The target is the ADP-ribosyltransferase exoenzyme from Methanimicrococcus blatticola, possibly a single domain of it.

Target sequence: MIDSAIEKSHVNVEQNIYRAVQDDDWLLEKYVGGIFCEKAFGSYSLKIENAMSYINPENPIIFRRLLNKNTKALYLDKSEYEILLPRNIENEIITIETVKILDYKTKMYTIEDKRVKK

Starting nanobody, numbered sequentially along the chain: QVQLQESGGGLVQPGGSLRLSCAASGTDLSLYLVGWYRQAPGKERELVASIESNGLPIYAESVEGRFTISRDNVKNTLYLQMNSLKPEDTAMYYCRDLYHNSWGQGTQVTVSS

Folding the sequences together gives this model.
Amino acid sequence: MIDSAIEKSHVNVEQNIYRAVQDDDWLLEKYVGGIFCEKAFGSYSLKIENAMSYINPENPIIFRRLLNKNTKALYLDKSEYEILLPRNIENEIITIETVKILDYKTKMYTIEDKRVKK
Amino acid sequence: QVQLQESGGGLVQPGGSLRLSCAASGTDLSLYLVGWYRQAPGKERELVASIESNGLPIYAESVEGRFTISRDNVKNTLYLQMNSLKPEDTAMYYCRDLYHNSWGQGTQVTVSS
């Protein structure tokens, strides 16, 4: 059901979406060009401040995902700007940066689906 | 084709200010991630500031409180107001469209007494 709903939906413009993660110890290749797979459905937000509400304040980490238009995705919540991505996305790490977001010193990984490269 | 043209660099004394501009075409600053990067001699390019697609600015820790990023969506132009400049801010400053992996030619900022 969720897989079929995602296949029938897509983003209309290129945009970035955000997700807090609790730690990055599970990433085997923590460098630019590193590859990892998100096997489960990914719940992302269109607004970085919404994602920041879910950070671990002791270790703030954000995935910033670059979406190309026509990416399969399901918009879940208009008021929260939530997007659900399909399973089994293979990602490439594009940048790793330490930035200040809403008073948190935050590690930000910019990632992109390897199969949707331009 | 994305084209990015930086301007506004120059020589300035410590404590001074400069305002950089990046005129963009072939991209839409209201939709795409475009930000300011810099490269000091012998160093890698680093993020200075970006405006996320929802309008929230983010900054490198080294410039937070001193630099302000802004954009004019009508002119499709990105700005960087740089205040309280220090010698360590000396670098070539670039704007970059991350989605299209496009860079401008850069504008030199030199902070020297």

All structures and binding effects here are computed, and none is measured.

The first step is L98V, in the binder's CDR3, and with this substitution the predicted affinity climbs. L98 lies against target L66, whereas the shorter valine only grazes target I94, T95 and T110. Elsewhere, binder L31 settles against target E14 and Q15 and forms a backbone hydrogen bond to N16, while some contacts from binder Y32, I58 and Y99 disappear. The benefit may come from this reseating of the loops more than from the valine's own contacts. The L98V variant becomes the working design.

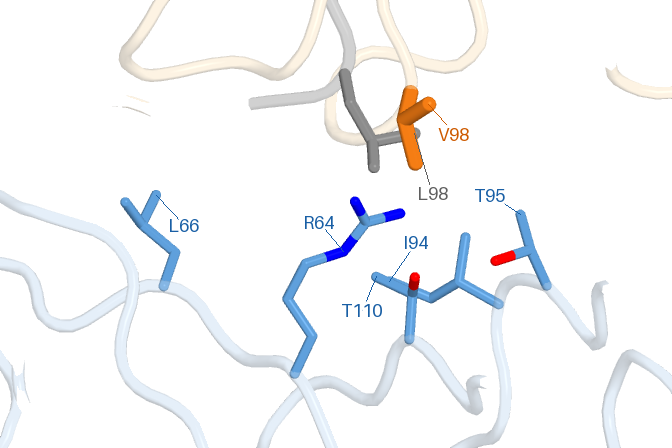
L98V near target L66, I94, T95 and T110, with the old side chain in gray, the new one in orange and target residues in blue. The close-ups each come from a single predicted structure, whose polar contacts are dashed; a bond that most other predictions lack is treated as absent in the text.

Next is Y99S, also in CDR3, and the computed verdict is strongly detrimental. In the working design, the tyrosine hydrogen-bonds to target N16 and the backbone of L66, and rests against L66, I94 and T110. Serine keeps a hydroxyl but has neither the ring nor the reach, and the variant cannot be placed reliably on the target. Y99 stays.

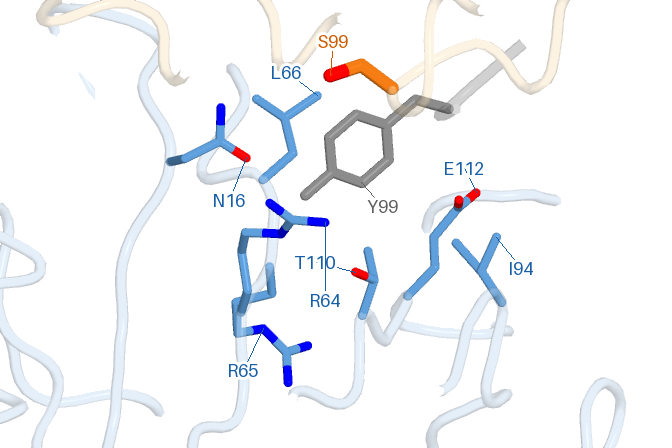
Y99S laid onto the earlier design's pose, near target N16, L66, I94 and T110.

In silico, the affinity of the R96L variant declines relative to the working design. This CDR3 arginine only brushes target I94 and T95, and leucine makes no consistent contact. Binder E52 also loses touch with target I48. These small changes do not explain the decline well, though the arginine may help shape the loop or complement the nearby target E97. R96 is kept.

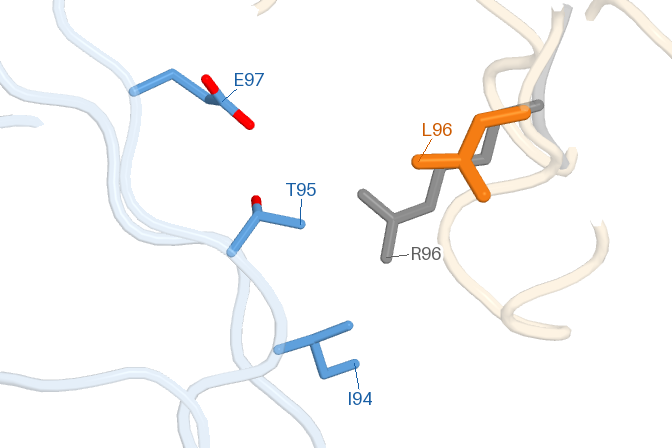
R96L near target I94, T95 and E97.

Following Y99N, the modelled complex is much less stable. Asparagine can form hydrogen bonds, but is probably too short to reach the tyrosine's partners, target N16 and the L66 backbone, or to cover the surface around them. No dependable binding arrangement emerges, and the substitution is dropped.

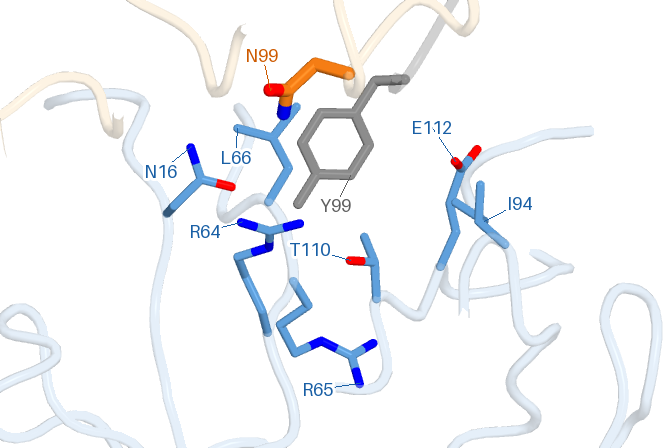
Y99N laid onto the earlier design's pose, near target N16, L66, I94 and T110.

According to the prediction, L33I in CDR1 makes the binder better at holding the target. Leucine touches target N16 and R64, and isoleucine retains only R64. However, binder V98 now sits against target T110, and binder Y99 against R65. The differently branched side chain may let CDR3 fit more closely onto these target strands. L33I joins L98V in the working design.

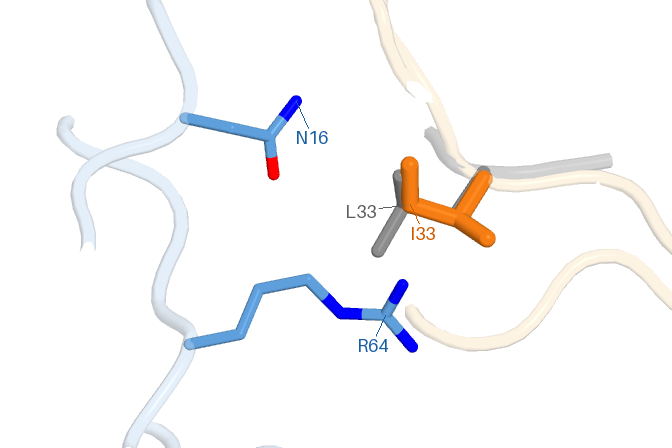
L33I beside target N16 and R64.

For Y99M, the model expects binding to fall sharply. The tyrosine now lies along target R65, L66 and T110, still hydrogen-bonded to N16 and the L66 backbone. Methionine offers a long hydrophobic chain but no flat ring or hydroxyl, and the variant's position on the target becomes uncertain. The working design is unchanged.

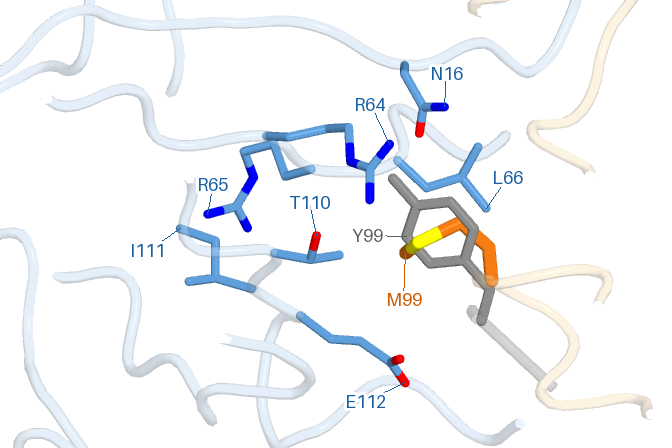
Y99M near target N16, R65, L66 and T110.

Where N54T is made in CDR2, the predicted affinity is roughly preserved. The asparagine's hydrogen bond to target E49 goes, threonine finds no lasting partner, and binder E52 loses its contact with target I48. The hydrogen bond appears to be worth little, perhaps because water can satisfy both groups. With nothing gained, N54 remains.

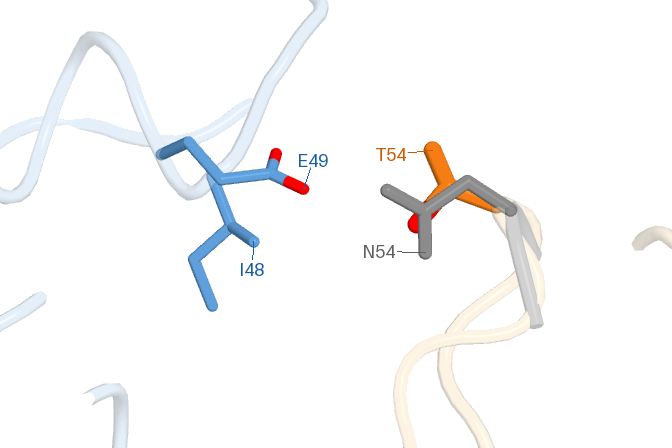
N54T beside target I48 and E49.

The next substitution is Y99F, and the computed verdict is heavily detrimental. Phenylalanine removes only the hydroxyl, yet it holds none of the tyrosine's contacts with target N16, R65, L66 and T110. Binder E61 gains contact with target K105, but binder E52, S53 and V98 lose their links to I48, N16 and T110, respectively. A ring alone is not enough, which suggests that the hydroxyl anchors it in place. The tyrosine is retained.

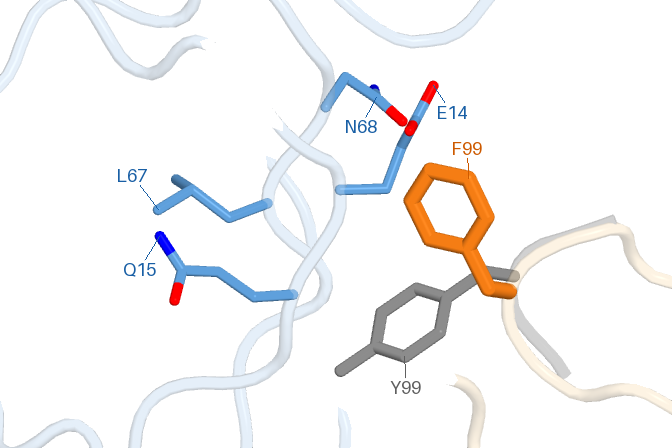
Y99F with the old binder laid onto the new pose, showing target E14, Q15, L67 and N68.

In silico, the affinity of the S53A variant is about on par with the working design. This CDR2 serine hydrogen-bonds to target N16, which alanine merely skims. Meanwhile, binder Y32 picks up a hydrogen bond to target E14. Either the exchange balances out or the serine's bond contributes little. S53A is not carried forward.

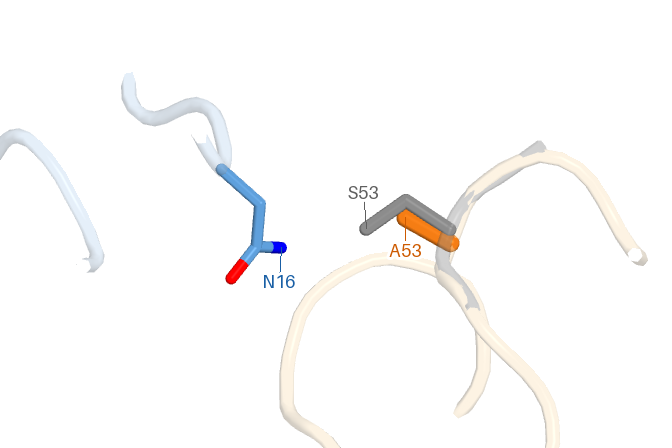
S53A beside target N16.

Y99S is tried again, now alongside I33, and the modelled complex is far less stable. Serine again seems too small to replace the ring against target R65, L66 and T110, or to reach N16, and no convincing complex forms. The change at position 33 has not relieved the dependence on Y99, which stays.

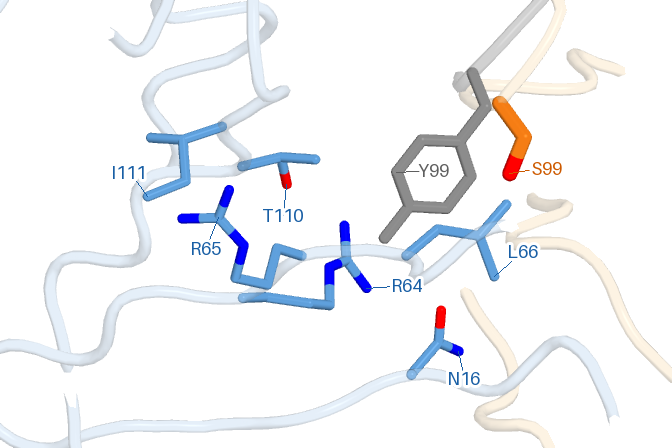
Y99S near target N16, R65, L66 and T110.

According to the prediction, Y32L in CDR1 makes the binder much worse at holding the target. The tyrosine rests against target L66, a contact that leucine might seem able to supply, yet the variant has no well-defined placement. That contact hardly accounts for so large a loss. The ring may also support the loop's shape, or the hydroxyl's bond to target E14, seen in some variants, may matter. Y32 is kept.

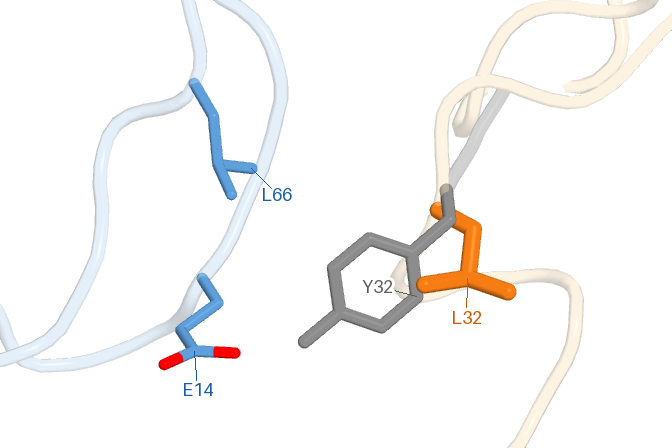
Y32L near target E14 and L66.

For I33W, the model expects binding to rise. Isoleucine touches only target R64, while tryptophan spreads across N16, R64, R65, L66 and T110 and hydrogen-bonds to N16. Its broad ring system probably fills space that the smaller residues leave open, and suits both leucine and the long stems of arginine.

The neighbors adjust. Binder Y99 trades its hydrogen bond to target N16 for one to N68, Y32 bonds to target E14, and E61 meets target K100. Binder E52 and V98 release target I48 and T110, respectively. W33 enters the working design.

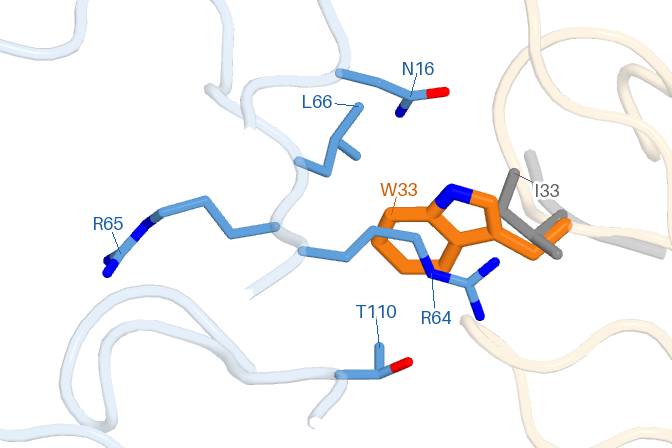
I33W against target N16, R64, R65, L66 and T110.

Where E52Q is made in CDR2, the predicted affinity drops steeply. The glutamate forms a salt bridge with target R64, and both touches and hydrogen-bonds to target Y18. Glutamine is nearly the same shape but neutral, and the variant cannot be positioned with confidence. The negative charge facing R64 is most likely what matters, so E52 stays.

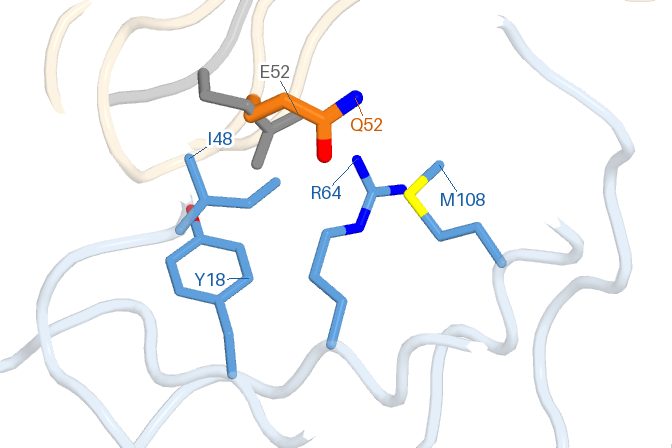
E52Q laid onto the earlier design's pose, near target Y18, I48, R64 and M108.

W33E follows, with a computed verdict of severely detrimental. A glutamate might be expected to pair with target R64 or R65, but no credible arrangement is found. It gives up the tryptophan's broad cover from target N16 to T110, and adds a charge where binder E52 already serves R64. Since leucine, isoleucine and tryptophan are all accommodated, this position appears to need nonpolar bulk. W33 is retained.

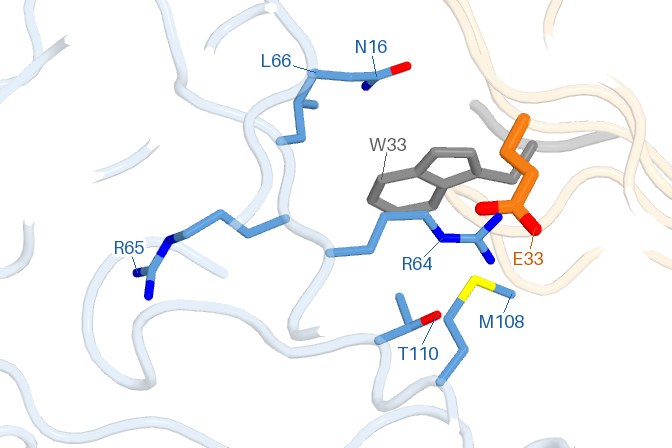
W33E laid onto the earlier design's pose, near target N16, R64, R65, L66 and T110.

In silico, the affinity of the Y99Q variant falls far below that of the working design. Glutamine still touches target L66 but lacks the tyrosine's hydrogen bond to N68. The losses spread to CDR1, where binder L31 leaves target Q15, and W33 loses both its hydrogen bond to N16 and its contact with L66. The tyrosine's rigid ring and polar tip seem to steady the surrounding interface, and it is kept.

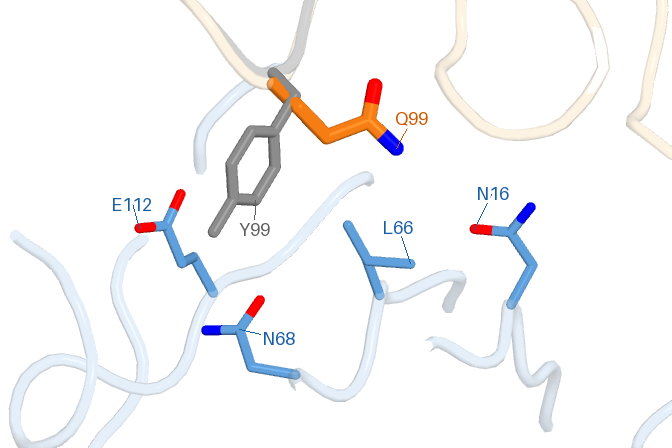
Y99Q near target N16, L66 and N68.

Following L56V in CDR2, the modelled complex is more stable. Leucine contacts target I48, and valine keeps that contact while adding L102. Binder I58 also regains target M108. The compact side chain may let CDR2 nestle into this hydrophobic patch, evidently outweighing the loss of hydrogen bonds from binder W33 and S53 to target N16. L56V is carried forward.

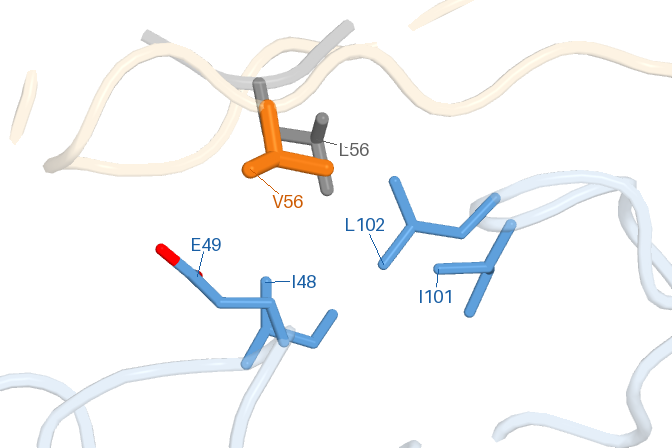
L56V near target I48, I101 and L102.

The best design overall carries L33W/L56V/L98V. It is predicted to bind far better than the starting nanobody, and its interface is modelled with confidence.

Final sequence: QVQLQESGGGLVQPGGSLRLSCAASGTDLSLYWVGWYRQAPGKERELVASIESNGVPIYAESVEGRFTISRDNVKNTLYLQMNSLKPEDTAMYYCRDVYHNSWGQGTQVTVSS

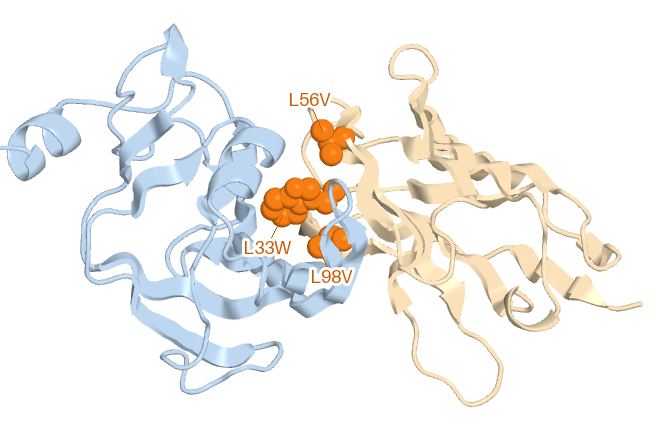
The whole final complex, with the target in pale blue, the binder in pale orange and the side chains that differ from the start as orange spheres.

For this target, the predictions favor a binder that covers the strand surface around target N16, R64, L66 and T110 with aromatic side chains. Binder position 33 does best with tryptophan, and position 32 prefers tyrosine to leucine. Position 99 needs tyrosine's combination of ring and hydroxyl, since serine, asparagine, methionine, phenylalanine and glutamine all fare far worse. Position 52 needs a negative charge beside target R64 and Y18. Valine is favored over leucine at 98, and also at 56, where it joins binder I58 on the hydrophobic patch of target I48, V99, I101, L102 and M108.

The final model also places binder L31 against target E14 to N16, binder Y37 and L47 against target E97, and the backbone of binder Y59 against that of target K100. Binder E64 and E61 form salt bridges with target K100 and K105, respectively. None of these positions is varied, so their importance is untested. The side-chain hydrogen bonds at binder 53 and 54 each look dispensable. The predictions argue against replacing Y99, putting leucine at 32 or 96, neutralizing E52, or introducing an acidic residue at 33.